The binder covers a largely helical surface of an HTH LysR-type domain-containing protein from Clostridium, together with a short loop that presents an aromatic side chain. The surface mixes hydrophobic patches with polar and charged residues. The binder is a nanobody (VHH), and residues are numbered sequentially along each chain, not by an antibody scheme. All structures and binding effects described here are computed, and none has been measured.

Target sequence: MTLQQLKYVIEVAERGSMSVAAKSLFIAQPSLSNAIKELEKEIKINIFIRSNKGIRISSEGREFLGYAKQVIKQVLKIWYKPRI

Starting nanobody: QVQLQESGGGLVEAGGSLRLSCLGSGLISAIFNAGWFRQAPGKEREFVASIILSSGTTNYADSVKGRFTISRDNAKNTVYLQMSSLKPEDTAVYYCAGTWIDPDKVWGQGTQVTVSS

Computed backbone of the complex, before any changes:
Amino acid sequence: MTLQQLKYVIEVAERGSMSVAAKSLFIAQPSLSNAIKELEKEIKINIFIRSNKGIRISSEGREFLGYAKQVIKQVLKIWYKPRI
Amino acid sequence: QVQLQESGGGLVEAGGSLRLSCLGSGLISAIFNAGWFRQAPGKEREFVASIILSSGTTNYADSVKGRFTISRDNAKNTVYLQMSSLKPEDTAVYYCAGTWIDPDKVWGQGTQVTVSS
Repeated sequence: MTLQQLKYVIEVAERGSMSVAAKSLFIAQPSLSNAIKELEKEIKINIFIRSNKGIRISSEGREFLGYAKQVIKQVLKIWYKPRI
Repeated sequence: QVQLQESGGGLVEAGGSLRLSCLGSGLISAIFNAGWFRQAPGKEREFVASIILSSGTTNYADSVKGRFTISRDNAKNTVYLQMSSLKPEDTAVYYCAGTWIDPDKVWGQGTQVTVSS
């Protein structure tokens, strides 16, 4: 599980579209999709559910998203901690 | 904060070559993907090329495939755009951009590329 994968999940959730998120992340959609599938396999949760109308977040995915945002927030606090 | 600074722009004749550089400074370890965009006068900024910094996987706009090559040197915190077979329609301000943990995107100030016929 990587910070890059957490950022990818957050971006897809925010945009509601794999293709829009991939453009925002400067990557090809297959690269984004594969990175998320690798994460989902590792944690044994289907974060996103694909439907005729696009991407939806599962109930387990919504809980995971909440934790992912907190991890990102804490990493930012560590990296932006004043050094002077 | 992360700062990006482009260099290497200039005037070049059609058919010529130019290499742009994008130097990152600050908390650059938080940048996941880097890319080049360009904006011609009176047009919207358009995607040119991108690279996943960890893997080196690249992505190109159709208009530059086979002519432009994006690469990176992670030890120097630098991303390059090698431009070849330049055309007058490649004339634009070229921007380096990175996606990182927060804010979502970081942009450079741009470097002018002018291709004369």

In the starting model, the nanobody's CDR1 lies against the target's Leu3, Gln4, Lys7, Tyr8, Trp79 and Tyr80. Residues from CDR2, CDR3 and the framework gather around the target loop at Phe26 and Ile27, and CDR3 also reaches the helix bearing Ile72 and Leu76. Every swap is in the nanobody. Each mutant is built on and compared with the reference, the best design so far, which is initially the starting sequence.

The first mutant, I101V/P103D, alters CDR3, where Ile101 rests on the target's Ile72, Leu76 and Trp79 and Pro103 has no consistent contact. It ranks lower, and the model cannot place it with confidence. Valine may fill the hydrophobic patch less well, or losing proline may loosen the loop, but the two effects cannot be separated.

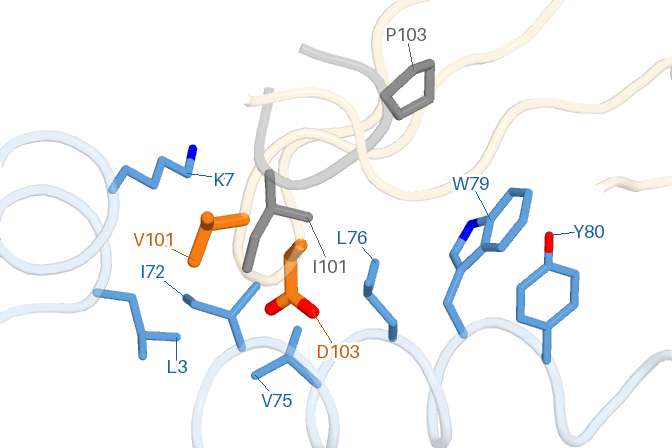
I101V/P103D near target Ile72, Leu76 and Trp79, with old side chains in gray, new ones in orange and target residues in blue. The close-ups each come from a single predicted structure, whose polar contacts are dashed; only those that persist from model to model count as bonds in the text.

A97P replaces an alanine at the base of CDR3 that lies against the target's Phe26. Predicted affinity falls, and no reliable binding mode emerges. Proline lacks a backbone NH and may distort the strand leading into the loop.

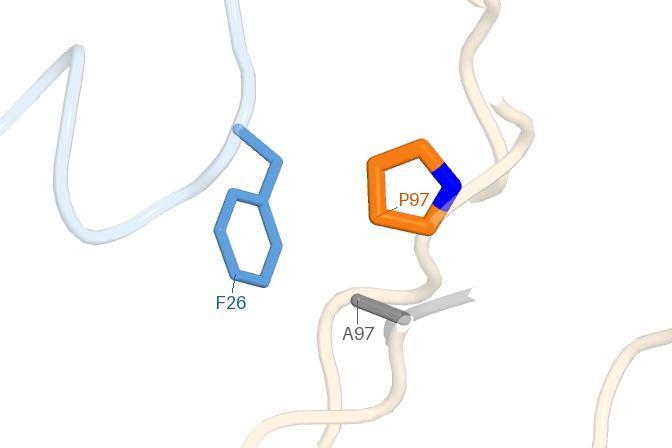
A97P beside target Phe26.

A97S puts serine at the same site next to target Phe26. This mutant comes out behind in the prediction, again with an uncertain placement. Serine is scarcely larger than alanine, so the likely cost is a hydroxyl in nonpolar surroundings.

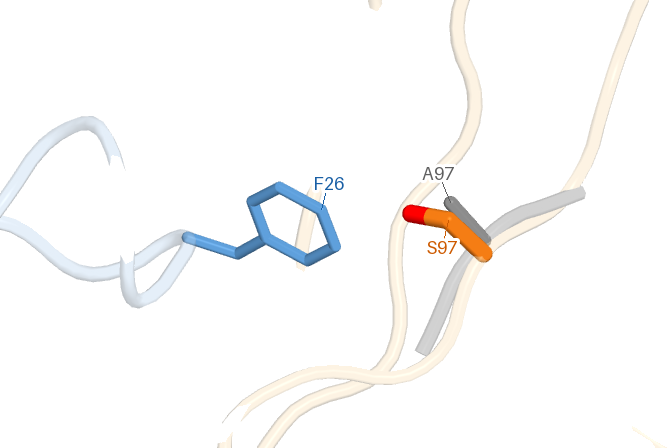
A97S beside target Phe26, with the mutant laid onto the earlier design's pose.

In CDR1, L27M exchanges a leucine that touches the target's Trp79 and Tyr80. The ranking is essentially unchanged, and leucine stays. Methionine keeps the contact with Trp79 but not with Tyr80, suggesting some latitude in how this position packs.

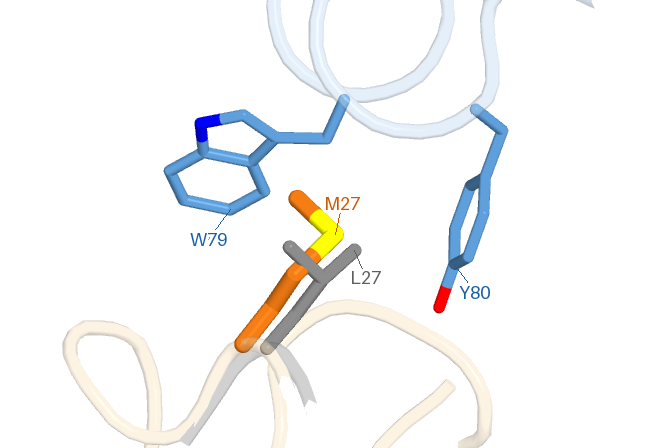
L27M with target Trp79 and Tyr80.

T99V changes a CDR3 threonine that sits against the target's Leu25 and Phe26. Predicted affinity rises, and the mutant becomes the reference. Valine keeps both contacts, although the nanobody's Ile101 slips off target Leu76. The swap trades a hydroxyl for a methyl with little change in shape, which probably suits these hydrophobic neighbors.

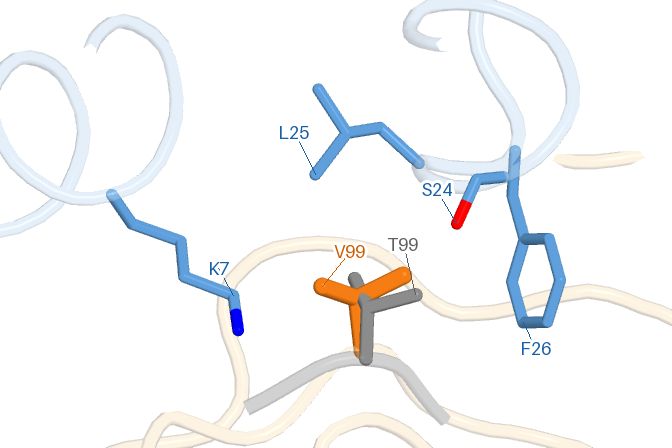
T99V with target Leu25 and Phe26.

G35D introduces aspartate at a CDR1 glycine that only grazes target Phe26. The mutant is far inferior by the score and has no dependable docking geometry. There may be little room for a side chain here, and burying a carboxylate beside an aromatic ring would be costly.

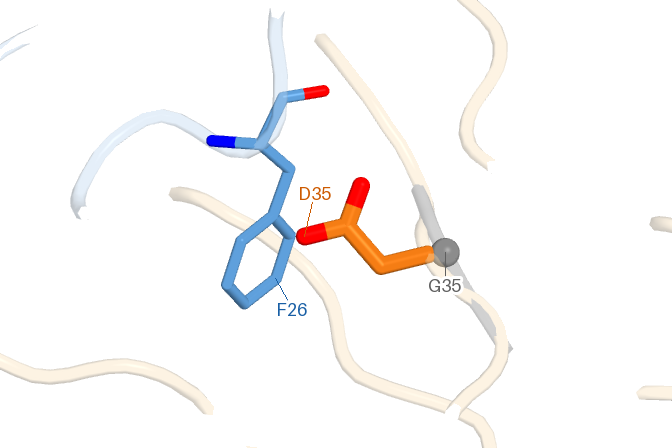
G35D near target Phe26, with the mutant superposed on the earlier design's pose.

S50A/A97L/D102N spans CDR2 and CDR3. Ser50 lies against target Phe26 and hydrogen-bonds to its backbone, Ala97 touches the same residue, and Asp102 has target Leu76 as its partner in the starting model. Predicted affinity falls sharply, leaving the complex poorly defined. A lost hydrogen bond and crowding by leucine are both plausible causes, but no single swap can be blamed.

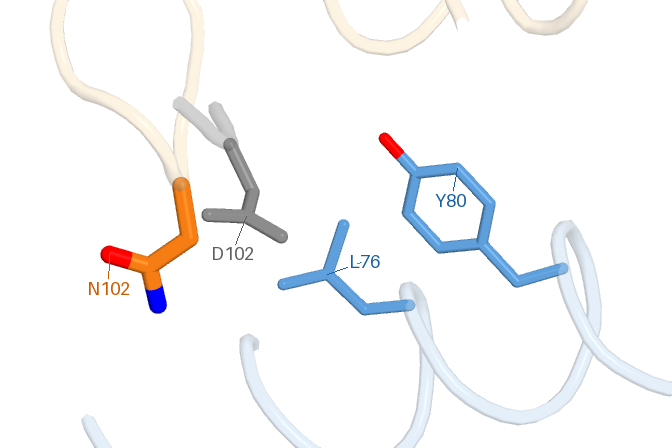
The D102N swap with target Leu76 and Tyr80.

I52T/D104A replaces CDR2 Ile52, which contacts target Ile27, and CDR3 Asp104, which forms a salt bridge with target Lys7 while lying near the like-charged Glu11. The mutant comes out level in the prediction and is not retained. Thr52 only brushes the target's Gln4 and Ile27, and Ala104 has no lasting contact. The nanobody's Asn33 leaves target Ile27, while its Ile101 regains Leu76. Relief of repulsion from Glu11 may offset the lost salt bridge.

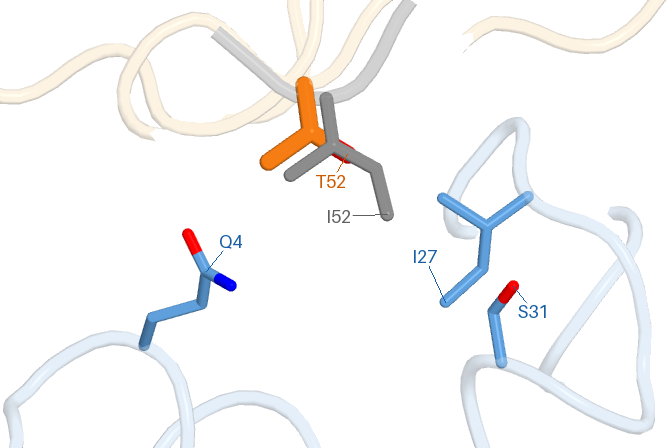
The I52T swap with target Gln4, Ile27 and Ser31.

D102G removes the side chain of the CDR3 aspartate next to target Leu76. The mutant ranks higher and takes over as the reference, now carrying T99V/D102G. The Gly102 backbone hydrogen-bonds to target Lys7, and the nanobody's Trp100 and Ile101 both gain contact with Leu76. Glycine probably lets the loop settle closer, while also removing a charge from beside a hydrophobic residue.

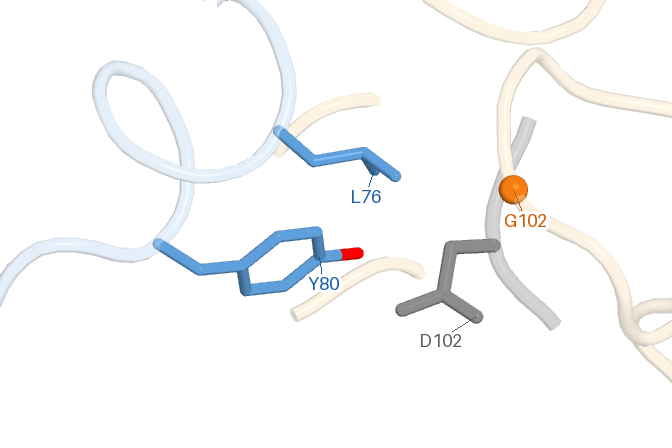
D102G with target Leu76 and Tyr80.

I101L tests an isomer of the CDR3 isoleucine, which now touches the target's Leu3, Ile72, Val75, Leu76 and Trp79. Predicted affinity holds about steady, so isoleucine remains. Leucine reaches the same residues, implying that the patch accepts either branching pattern at this size.

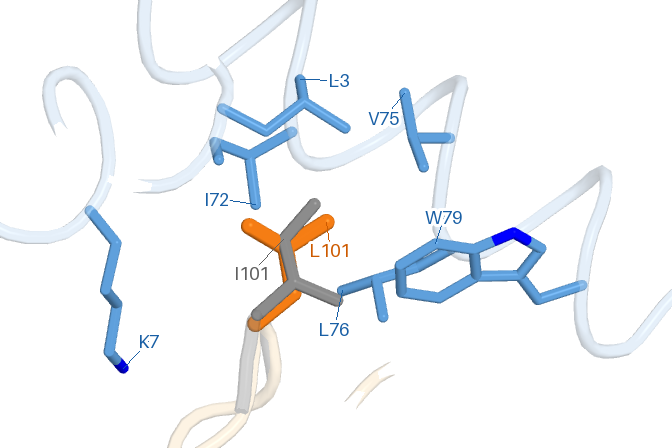
I101L among target Leu3, Ile72, Val75, Leu76 and Trp79.

F32P/W100D replaces two aromatic residues: Phe32 in CDR1, which covers the target's Leu3, Gln4 and Lys7, and Trp100 in CDR3, which lies on Leu76 and Tyr80. The mutant comes out far behind in the prediction. Pro32 reaches only Gln4, while Asp100 hydrogen-bonds to Tyr80 and, through its backbone, to Lys7. The nanobody's Asn33 gains a hydrogen bond to target Gln4 but loses Ile27, and its Ile101 loses Val75. The new polar contacts apparently cannot make up for the lost packing, though the share of each swap is unknown.

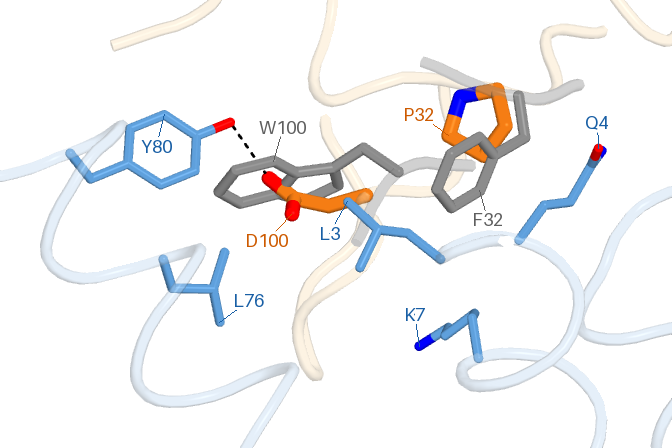
F32P/W100D with target Leu3, Gln4, Lys7, Leu76 and Tyr80.

A97G deletes the methyl group that meets target Phe26. The mutant ranks alongside the reference, which is kept. Gly97 hardly reaches the ring, but framework Trp107 now contacts it and framework Asn59 meets target Ala28. These gains may balance the missing methyl.

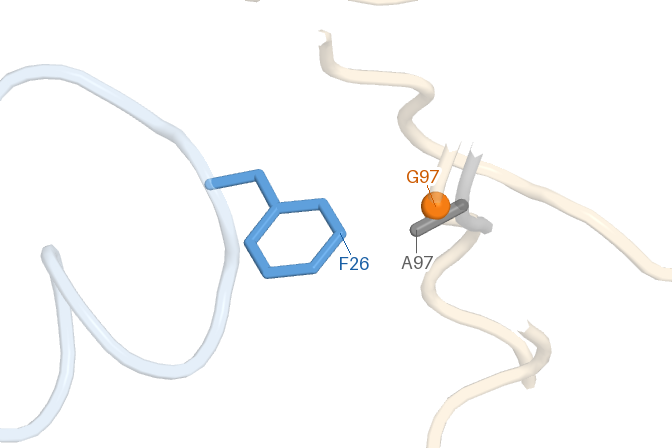
A97G beside target Phe26.

V99L/P103W enlarges two CDR3 residues, the valine on target Leu25 and Phe26 and a proline that skims target Lys7. By the score it is much inferior, and its position on the target is unresolved. Leucine could overfill the space beside Phe26, or tryptophan could disrupt the loop's shape.

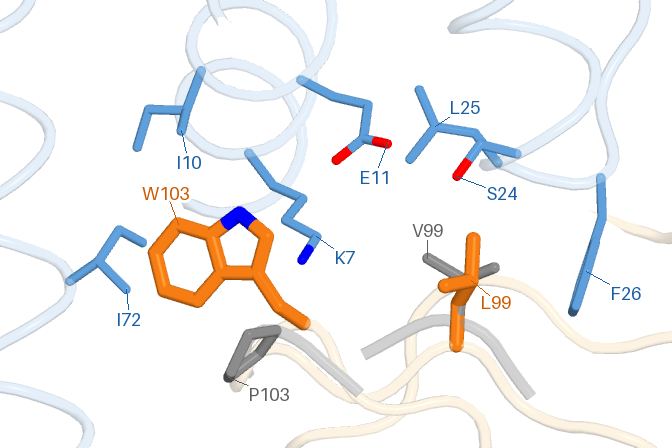
V99L/P103W with target Lys7, Glu11, Leu25 and Phe26.

A97M/I101L changes the alanine against target Phe26 and the isoleucine on the patch around target Ile72 and Leu76. Predicted affinity falls steeply. Met97 touches Phe26 and Leu101 keeps the isoleucine's partners, but the nanobody's Val99 loses Phe26 and its Lys105 no longer packs against target Ser24. Because I101L alone is neutral on this reference, methionine is the likely cause, perhaps by pushing its neighbors off the target.

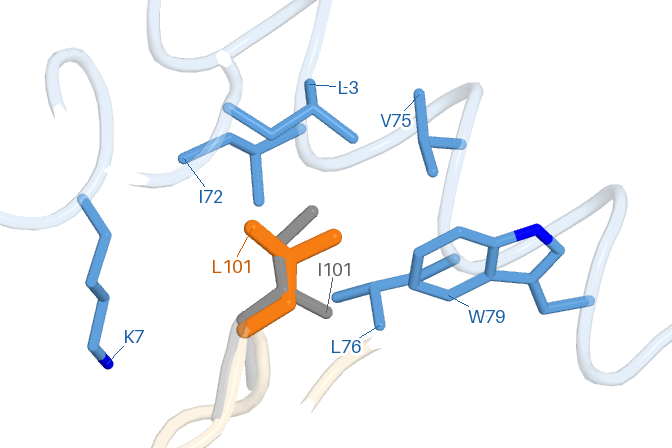
The I101L swap with target Leu3, Ile72, Val75, Leu76 and Trp79.

N33R replaces a CDR1 asparagine that hydrogen-bonds to the target's Tyr8 and Leu25 backbone and touches Ile27. The mutant ranks far lower, with no trustworthy model of the complex. A long, charged arginine probably cannot reproduce the short-range bonds of the compact amide.

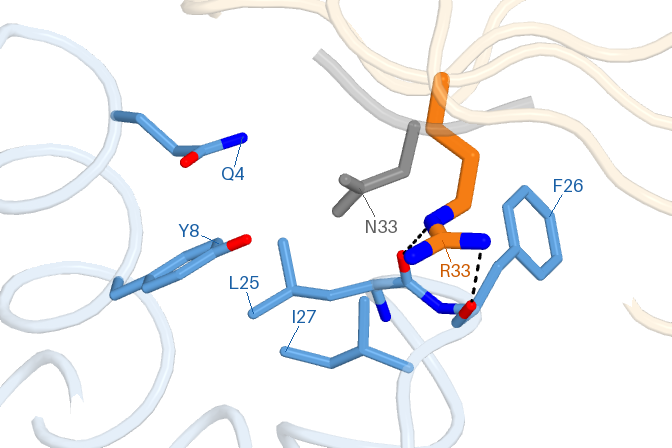
N33R with target Tyr8, Leu25 and Ile27.

A30F/A97G alters the CDR1 alanine on target Trp79 and the CDR3 alanine on target Phe26. It is superior by the score, and both swaps pass into the reference. Phe30 contacts the target's Val75 and Trp79, while the nanobody's Ile101 gives up Trp79. Gly97 again makes only marginal contact with Phe26, and framework Trp107 meets the ring. Since A97G alone is neutral, the gain probably comes from phenylalanine covering more of the hydrophobic helix face.

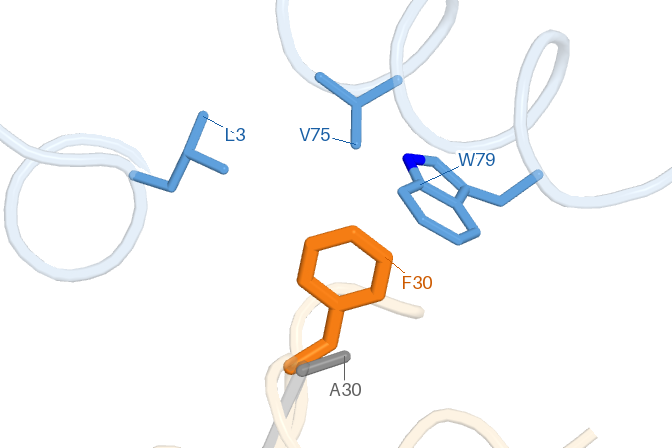
The A30F swap with target Leu3, Val75 and Trp79.

S29P/S54N/G98F makes a swap in each CDR. Ser29 has no stable target contact, Ser54 lightly touches target Gln4, and Gly98 grazes target Phe26. The mutant comes out ahead in the prediction and becomes the reference. Pro29 lies against the target's Trp79 and Tyr80, whereas Asn54 and Phe98 remain peripheral. The nanobody's Leu27 trades packing on Tyr80 for a backbone hydrogen bond to it, and its Lys105 stops packing against target Ser24. Proline on aromatic rings is a plausible source of the gain, but none of these swaps is tested alone.

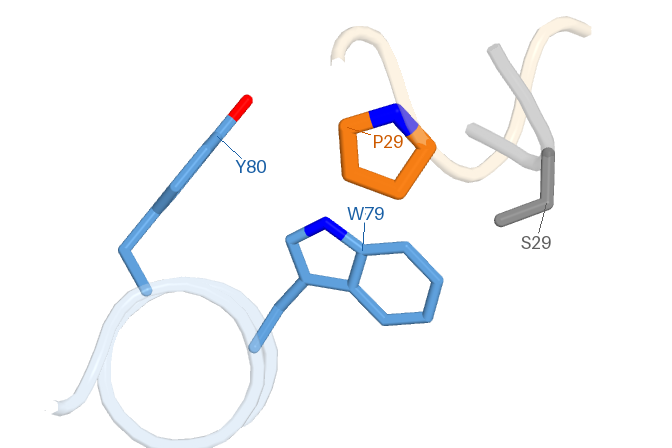
The S29P swap with target Trp79 and Tyr80, with the old binder laid onto the new pose.

F32Y adds a hydroxyl to the CDR1 ring that covers the target's Leu3, Gln4 and Lys7. Predicted affinity falls. Tyrosine touches the same residues, so the contacts do not explain the loss, though the hydroxyl may be partly buried without a partner.

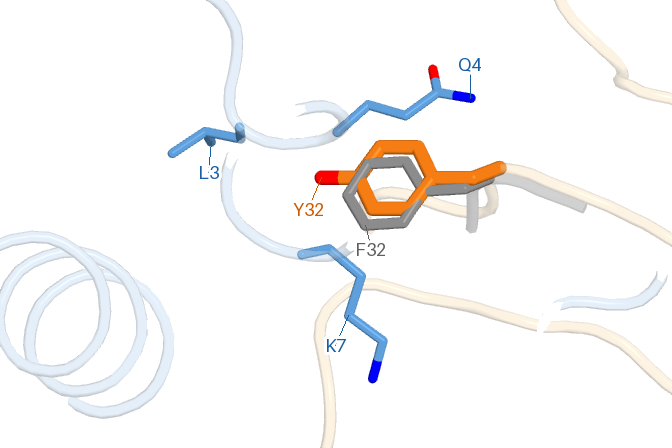
F32Y with target Leu3, Gln4 and Lys7.

P29L/S50L replaces the proline on target Trp79 and Tyr80 and the serine bonded to the backbone of target Phe26. The mutant ranks much lower and cannot be placed reliably. Leu50 cannot form the serine's side-chain hydrogen bond and may crowd the target loop, while Leu29 gives up proline's rigidity. Either could contribute.

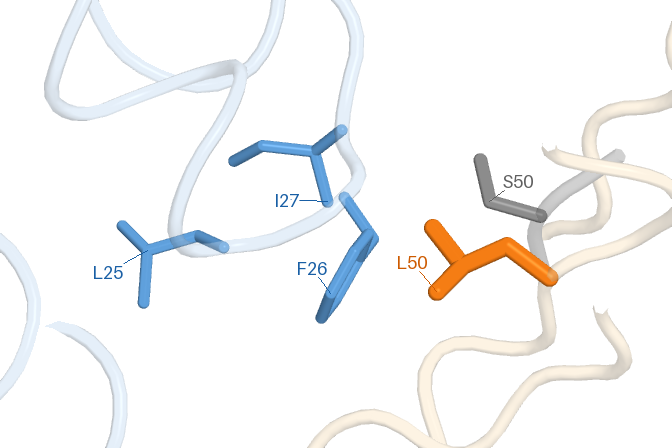
The S50L swap with target Leu25, Phe26 and Ile27.

The best design overall carries S29P/A30F/S54N/A97G/G98F/T99V/D102G. It ranks far higher than the starting nanobody, and its interface is predicted with confidence.

Final nanobody: QVQLQESGGGLVEAGGSLRLSCLGSGLIPFIFNAGWFRQAPGKEREFVASIILNSGTTNYADSVKGRFTISRDNAKNTVYLQMSSLKPEDTAVYYCGFVWIGPDKVWGQGTQVTVSS

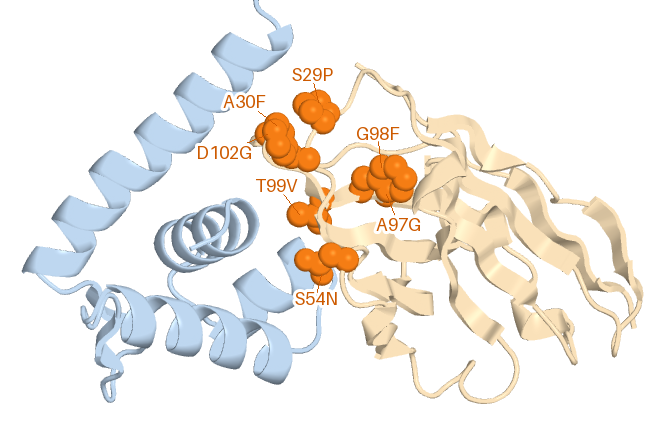
The whole final complex, with the target in pale blue, the binder in pale orange and side chains that differ from the start as orange spheres.

The predictions favor a close, mostly nonpolar fit around the target's Phe26, supplied by the nanobody's Phe37, Val99 and Trp107, with Ser50 and Lys105 alongside. Valine is preferred to threonine at position 99, and position 97 is best left as alanine or glycine. Short polar side chains secure the target's backbone there, with the nanobody's Ser50 bonding to Phe26 and its Asn33 to Leu25, as well as to Tyr8.

On the target's helices, the predictions favor hydrophobic cover. The nanobody's Phe30 lies on Leu3 and Val75, its Phe32 on Leu3, Gln4 and Lys7, and its Trp100 on Leu76 and Tyr80. Isoleucine or leucine at position 101 fills the patch around target Ile72, and Pro29 meets target Trp79 and Tyr80, although its individual benefit is unproven. Glycine is preferred to aspartate at position 102, where its backbone joins that of Trp100 in bonding to target Lys7.

The swaps to avoid, by these predictions, are aspartate at nanobody position 35, arginine at 33, tyrosine at 32, and proline, serine or a long side chain at 97. Mutants that replace Ser50, enlarge Val99 or remove Trp100 also rank far lower, but each carries other swaps, so those warnings are less certain.